Tuning a minibinder against an ATP-cone domain-containing protein

The target was an ATP-cone domain-containing protein, or possibly one domain of it: MTHVVKRARHKEEYDNRKVYASIYAACIAVSIHHREAELIANKVTEEINAWVSDKDELTSLGIFHVATEALERYNPDAAFIYKTHRDVS

The starting design was a 93-residue minibinder: RKFYLKFSLSGYDSRRKKILNKIQKVLNKIYKEHFLDDDDDDDDDDEDKGVAIMEMLFEIMAEIVEKHPDKVLKALNKSDPAKALFSILAQFQ

Structure prediction before any mutation:
Amino acid sequence: MTHVVKRARHKEEYDNRKVYASIYAACIAVSIHHREAELIANKVTEEINAWVSDKDELTSLGIFHVATEALERYNPDAAFIYKTHRDVS
Amino acid sequence: RKFYLKFSLSGYDSRRKKILNKIQKVLNKIYKEHFLDDDDDDDDDDEDKGVAIMEMLFEIMAEIVEKHPDKVLKALNKSDPAKALFSILAQFQ
Repeated sequence: MTHVVKRARHKEEYDNRKVYASIYAACIAVSIHHREAELIANKVTEEINAWVSDKDELTSLGIFHVATEALERYNPDAAFIYKTHRDVS
Repeated sequence: RKFYLKFSLSGYDSRRKKILNKIQKVLNKIYKEHFLDDDDDDDDDDEDKGVAIMEMLFEIMAEIVEKHPDKVLKALNKSDPAKALFSILAQFQ
């Protein structure tokens, strides 16, 4: 199965729930209605799953970049908070 | 009752239970603000989907708390519940 290489060489199995949850939370954080947040999170997760499907390994940074590009097509405000998540205050 | 969503905290040490209780409060605030207080969401199916999503979020957060309790606690001390939740989920995906 596809594995995600995390920082410090830690590996975990790819878990599409984590992608869904992070996108959903980003949408909620910019006050998107929960039905739209569900739709966006589903769409972005489907695109990431398709992108992951032919890979043995990938990085969490790679997932982050693909998810950011997909999310920007649906909601630029959510994409902004998503791409700045490491330094959100 | 104080919480609309109640999650099992059994099986965790006291420090992780405290962190998970804070997570439960964050999820309940989000659920109340986005599912219960929104006049446009009268459909019972929406409430069932909202509960399922909050349960999934709690499960993921519990996995992160198992591995990174101090980092989660630090992120939860930030002001906005939805942003705190997002920051944890995105950092550890």

The site was a mostly helical face of the target. Its middle held small residues (Ala21, Ser22, Ala25 and Ala26), bordered by larger ones such as Tyr24, Ile28, His34, Tyr82 and His85, and by charged ones including Glu12, Arg17, Arg35 and Glu38. The binder covered it with helices 2 and 4, the end of helix 1 and an acidic loop.

Every structure here, and every gain, loss or tie, is a computational estimate and not a measurement. Each design was made from, and compared with, the best one so far, called the parent.

1. Predicted binding by the F35T, I60Y, F92E variant trailed the parent's by a wide margin. On binder helix 2, Ile60 had rested against target Arg17 and Lys18, whereas the tyrosine met Lys18 and Ala21. Thr35 still touched target His34 and Glu92 made a backbone hydrogen bond to target Lys6, but binder Gln93 lost its hydrogen bond to target Tyr82. A ring may have been too bulky at position 60, though no single mutation could be blamed.

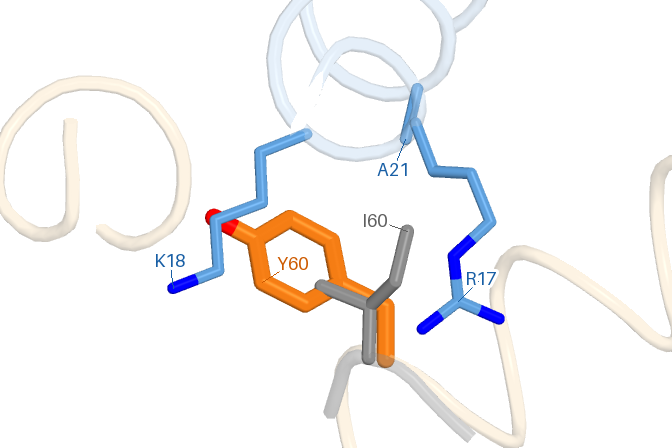
I60Y, with the old side chain in gray, the new one in orange, and target Arg17, Lys18 and Ala21 in blue. Each close-up shows one of several predicted models, with close polar atoms joined by dashes; the description keeps to bonds found in a majority of the models.

2. Modelling L57V with A90M suggested poorer binding to the target. Shortening Leu57 on helix 2 removed its contact with target Ala21. On helix 4, Ala90 had touched only target His85, while methionine also reached Ser22, Ala25, Ala26, Ile81 and Tyr82. Binder Phe86 shifted from target Ala26 and Ile81 toward Ile28 and Ala29, so the methionine may have competed for space that was already filled.

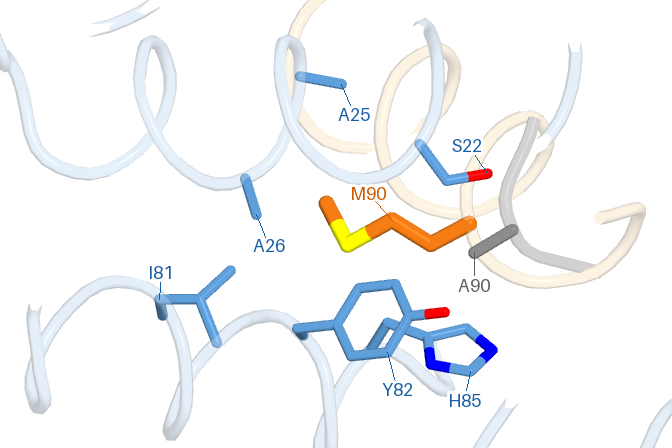
A90M with target Ser22, Ala25, Ala26, Ile81, Tyr82 and His85.

3. For M54V and K67N, both on helix 2, the predicted outcome was a loss of affinity. Lys67 had formed a salt bridge with target Glu12, which the shorter, neutral asparagine could not replace. Val54 gave up methionine's glancing contact with target Tyr24. Binder Glu63 also switched its salt bridge from target Arg17 to Lys18 and came near Glu12, where like charges may have repelled.

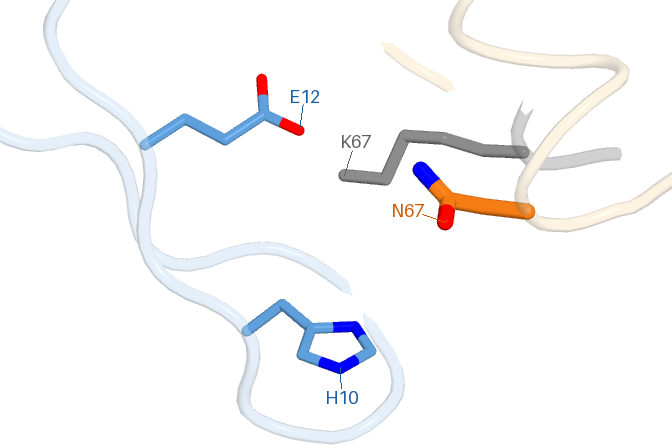
K67N with target His10 and Glu12.

4. The binder was changed by D41N, L89V and A90Q, and computed binding was impaired. In the loop, Asn41 kept the hydrogen bond to target His34 but lost aspartate's salt bridge with Arg35. Val89 lay against target Ala21 and Ser22, as leucine had. Gln90 traded target His85 for packing on Tyr82 and Arg86 and hydrogen bonds to their backbone. Those bonds apparently did not offset the lost charge or altered fit.

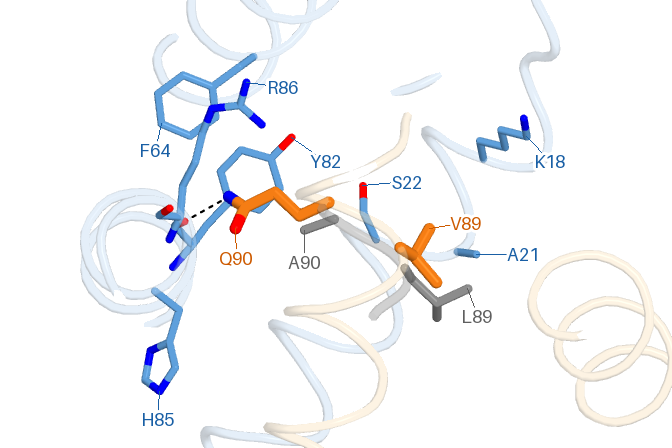
A90Q and L89V with target residues including Ala21, Ser22, Tyr82, His85 and Arg86.

5. The I53Y, E63W variant fell far behind the parent in predicted binding. Ile53 had packed against target Tyr24 and Glu38, and Glu63 had paired with target Arg17 while sitting near Asp15. The variant could not be placed reliably on the target, so its contacts offered no explanation. Two large rings on helix 2 may simply have been hard to accommodate.

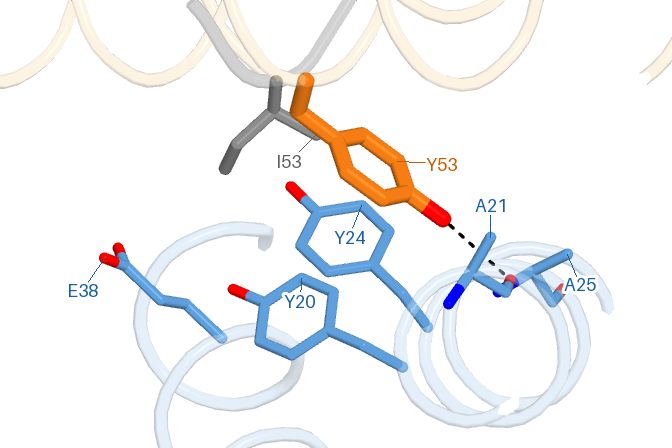
I53Y with target Tyr20, Ala21, Tyr24, Ala25 and Glu38.

6. Modelling H34Q, D46E and K78T suggested essentially unchanged binding, and the parent was kept. At the end of helix 1, Gln34 preserved histidine's contact with target Ile28 and added backbone-mediated hydrogen bonding with target His34. Glu46 moved its packing from target His34 to Arg35 and, being acidic like aspartate, kept the Arg35 salt bridge. Binder loop position 78 made no lasting contact before or after.

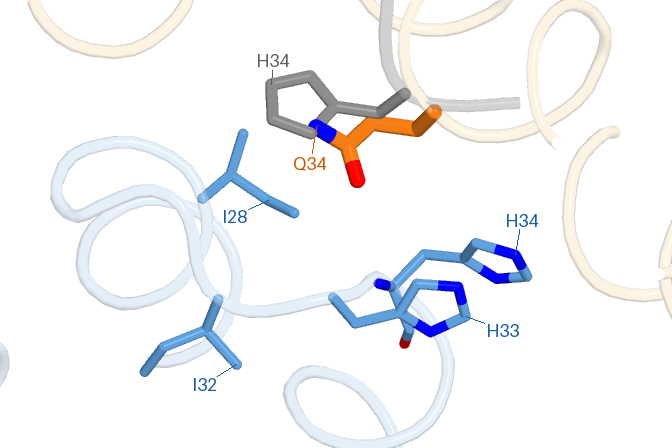
Binder H34Q with target Ile28, Ile32, His33 and His34.

7. For D46L with M56W, the prediction was lower affinity. Asp46 had packed against target His34 and paired with Arg35, but uncharged leucine only grazed the arginine. Further along helix 2, Trp56 kept methionine's contacts with target Arg17 and Tyr20 but lost Ala21. The missing charge or the rigid ring could have been responsible.

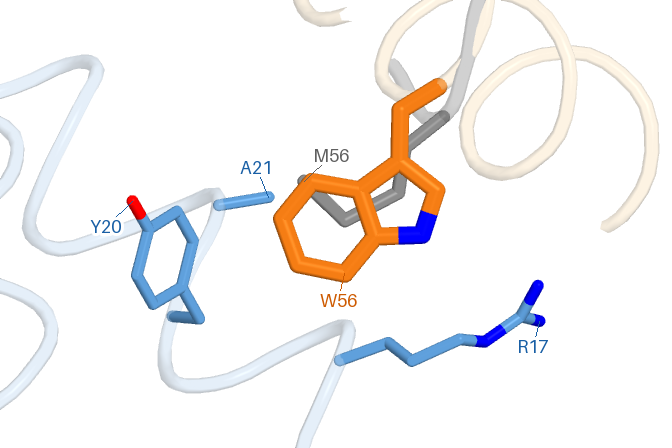
M56W with target Arg17, Tyr20 and Ala21.

8. The binder received I30V, A62I and A90F, and a large drop in predicted binding followed. Phe90 reached beyond target His85 to Ser22, Ala25, Ala26 and Tyr82, while binder Phe86 lost target Ala26 and binder Ala82 lost target Ala29. This echoed the apparent crowding in design 2. Position 30 still only brushed target Ile28 and position 62 stayed off the interface, though either mutation might have disturbed the binder's own fold.

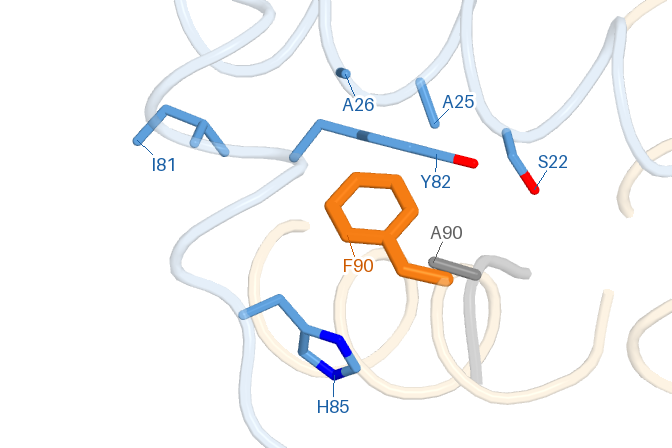
A90F with target Ser22, Ala25, Ala26, Ile81, Tyr82 and His85.

9. Computed binding by the I53L, K83P variant fell short of the parent's. Leu53 kept target Tyr24 but exchanged Glu38 for Tyr20, and binder Met56 lost target Ala21. Lys83 had lain against target Ile81, whereas proline only skimmed Ala29 and His85. Leucine's different branching may have mattered, as may proline's short reach and constrained backbone in helix 4.

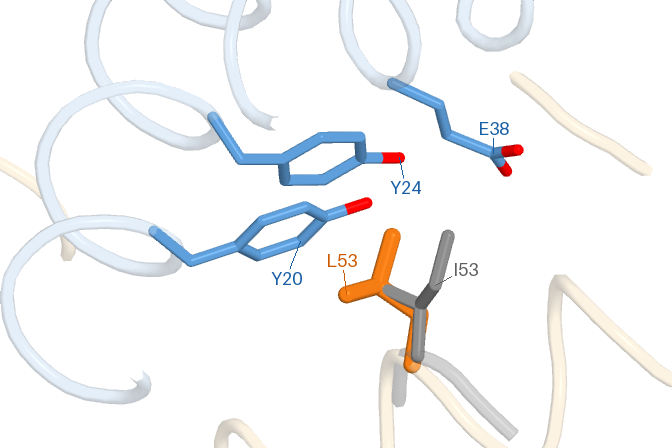
I53L with target Tyr20, Tyr24 and Glu38.

10. Modelling H34Q with F35Y suggested better binding, and this design became the parent. Phe35 had touched only target His34. Tyrosine kept that contact, packed against target Glu38 and, with its added hydroxyl, hydrogen-bonded to Tyr24 and Glu38. Gln34 lay against target His34 as well as Ile28, and binder Met54 settled onto target Tyr24. Since H34Q had been part of a tie in design 6, Tyr35 was the likelier contributor, although it was not tested alone.

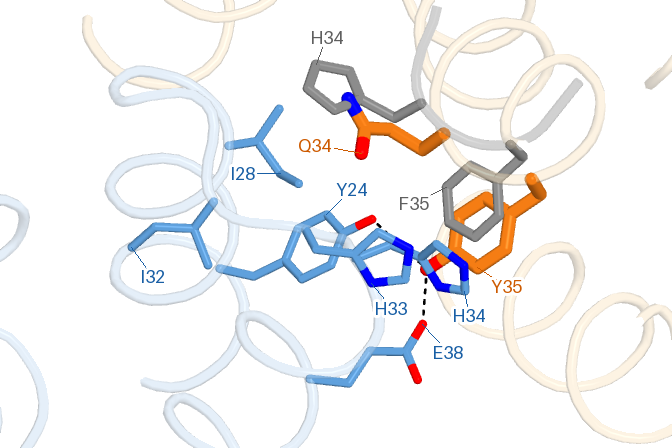
Binder H34Q and F35Y with target Tyr24, Ile28, Ile32, His33, His34 and Glu38.

11. For D38P and D80P, the predicted outcome was no real change in affinity, and neither was kept. Pro38 lost aspartate's hydrogen bond to target His33, position 80 remained out of contact, and binder Tyr35 stopped packing against target Glu38. Both prolines fell in loops, which often accept them more readily than helices do.

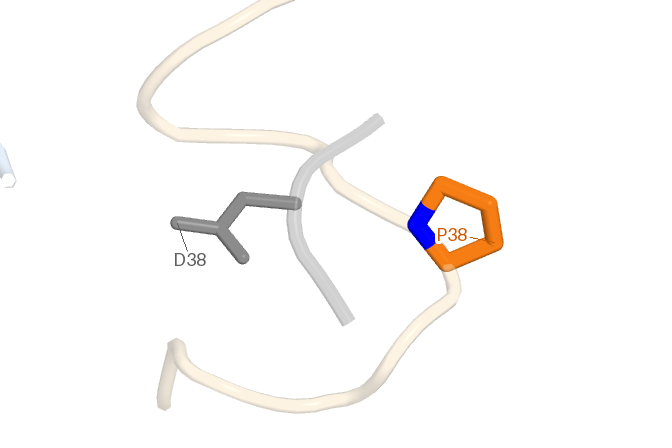
D38P, with the old binder laid onto the new pose and no target residue near enough to draw.

12. The binder was changed by I30N and K67E, and predicted binding was severely impaired. Reversing the charge at position 67 removed the salt bridge with target Glu12. Asn30, like isoleucine, hardly met target Ile28, but a polar group there may have unsettled helix 1. Binder Gln34, Tyr35 and Ile60 all lost some packing, and new contacts along helix 4 evidently did not compensate.

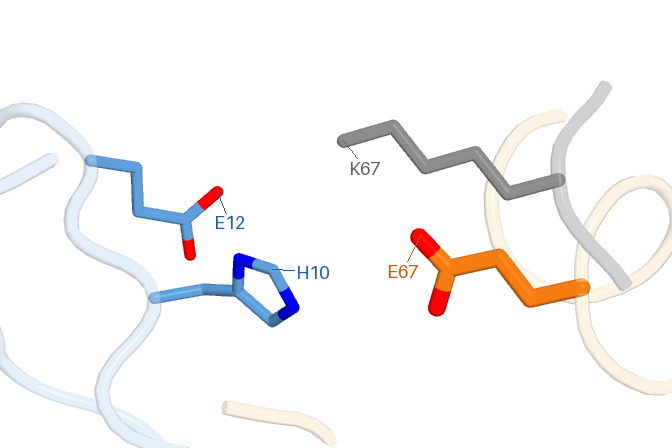
K67E with target His10 and Glu12.

13. Predicted binding by the I23L, V26F, Y35F variant lagged far behind the parent's. Without its hydroxyl, residue 35 lost the hydrogen bonds to target Tyr24 and Glu38 and retained only His34, while binder Met54 came away from target Tyr24. This supported the reading of design 10. However, positions 23 and 26, off the interface before and after, may have added a cost within the binder.

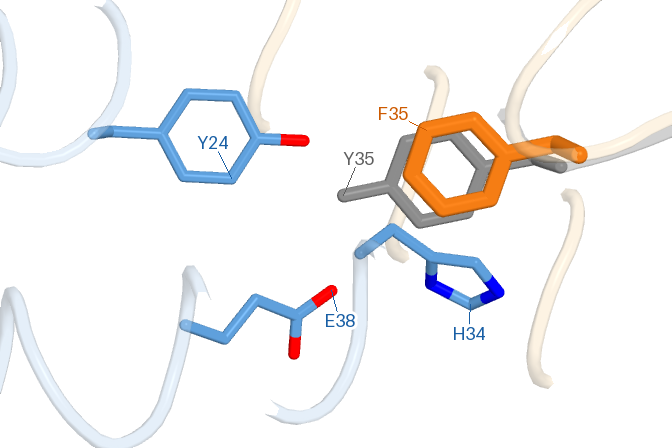
Y35F with target Tyr24, His34 and Glu38.

14. Modelling I53Y, S87G and F92M pointed to much poorer binding. Tyr53 hydrogen-bonded to target Tyr20 and kept Glu38 but left Tyr24. Binder Met54 also lost target Tyr24, and Tyr35 its packing on target Glu38, suggesting crowding. Met92 kept a backbone hydrogen bond to target Lys6 and added contact with Lys18, while binder Gln93 lost its own bond to Lys6. Position 87 made no steady contact either way, but glycine may have loosened helix 4.

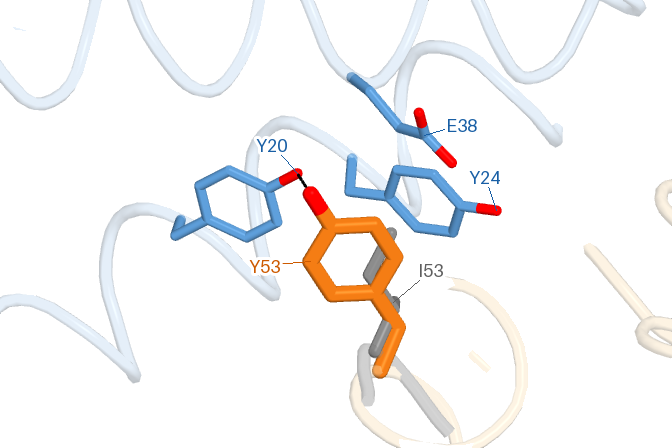
I53Y with target Tyr20, Tyr24 and Glu38.

15. For E63V with A82S, the expected affinity was about the same, so the parent stayed. Val63 gave up the salt bridge with target Arg17, perhaps cheaply because binder Glu59 also paired with that arginine. Polar Ser82 only grazed target Ile28 and Ala29, where alanine had packed, and binder Leu85 lost target Ala25. Binder Gln34 gained a hydrogen bond to the backbone of target His34.

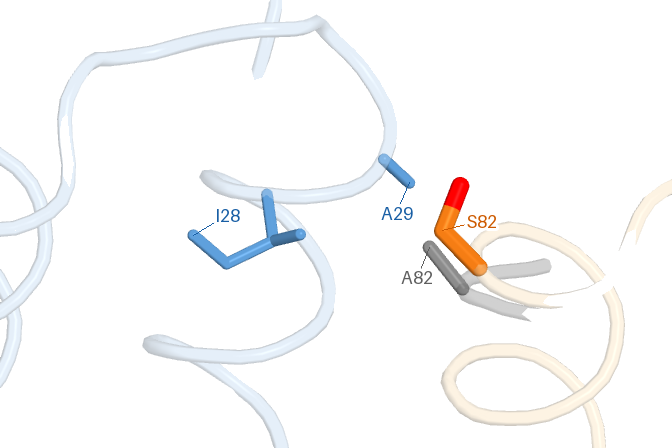
A82S with target Ile28 and Ala29.

16. The binder took on E59A and I60Q, and computed binding weakened. Ala59 lost the salt bridge with target Arg17, and Gln60 kept target Lys18 but no longer packed against Arg17. Removing both a charge partner and nonpolar cover from that arginine plausibly outweighed the new contacts made by binder Gln34 and Gln93.

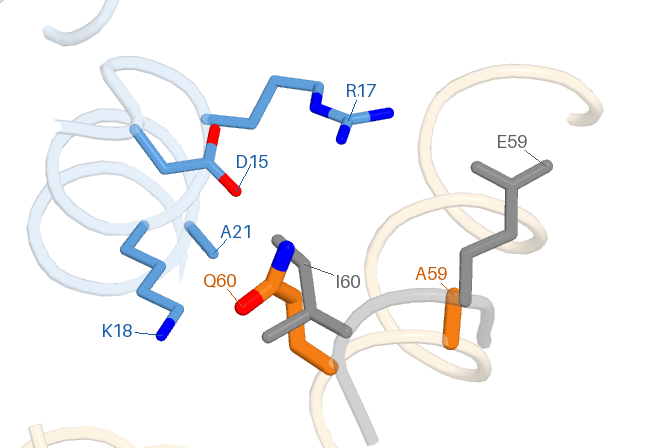
I60Q and E59A with target Asp15, Arg17, Lys18 and Ala21.

17. Predicted binding by the D46E, E47I, I60V variant surpassed the parent's, and all three mutations were kept. Val60 stayed against target Arg17 while releasing Lys18. Glu46 left target His34 but held the Arg35 salt bridge, and binder Asp42 gained a hydrogen bond to that histidine and a salt bridge with that arginine. Position 47 had no steady contact in either form. A better-seated acidic loop may have helped, but the contributions could not be separated.

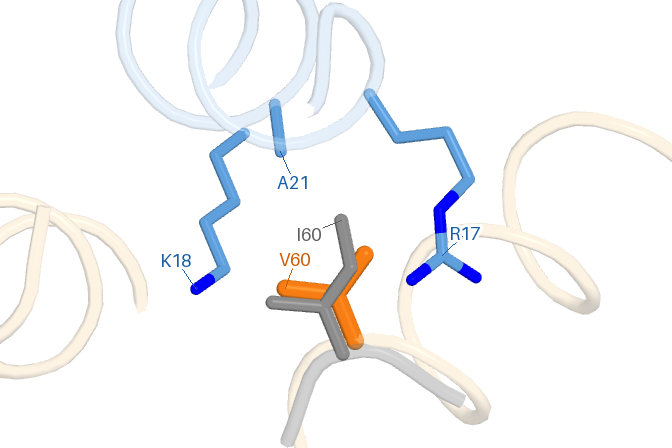
I60V with target Arg17, Lys18 and Ala21.

Design 17 was the best overall, with a confidently modelled interface and far better predicted binding than the start. It carried H34Q, F35Y, D46E, E47I and I60V: RKFYLKFSLSGYDSRRKKILNKIQKVLNKIYKEQYLDDDDDDDDDEIDKGVAIMEMLFEVMAEIVEKHPDKVLKALNKSDPAKALFSILAQFQ

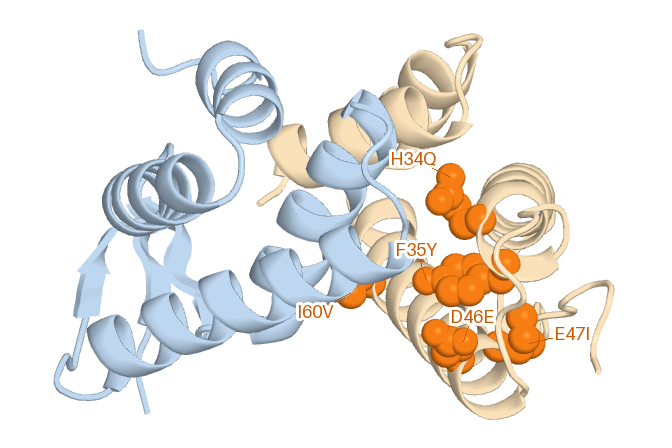
The final complex, with the target in pale blue, the binder in pale orange and side chains that differ from the start as orange spheres.

What did this target want? Mutations always came in groups, so the lessons for single positions are inferences. The predictions favored close nonpolar cover over the target's small central residues, supplied by binder Met56, Leu57, Phe86 and Leu89, with a small alanine at 90. Near target Tyr24 and Glu38, they favored isoleucine at binder position 53 and, at 35, a tyrosine able both to pack and to hydrogen-bond.

Around the rim, they favored complementary charge: binder Lys67 for target Glu12, acids at 46 and in the preceding loop for target Arg35, and Glu59 plus a compact nonpolar residue at 60 for target Arg17. Binder positions 38, 63, 80 and 82 tolerated some change. The predictions disfavored designs with larger side chains at 90, tyrosine at 53 or 60, those rim charges removed, or Ile30 replaced. Extra contacts tended not to pay when they displaced a neighbor's.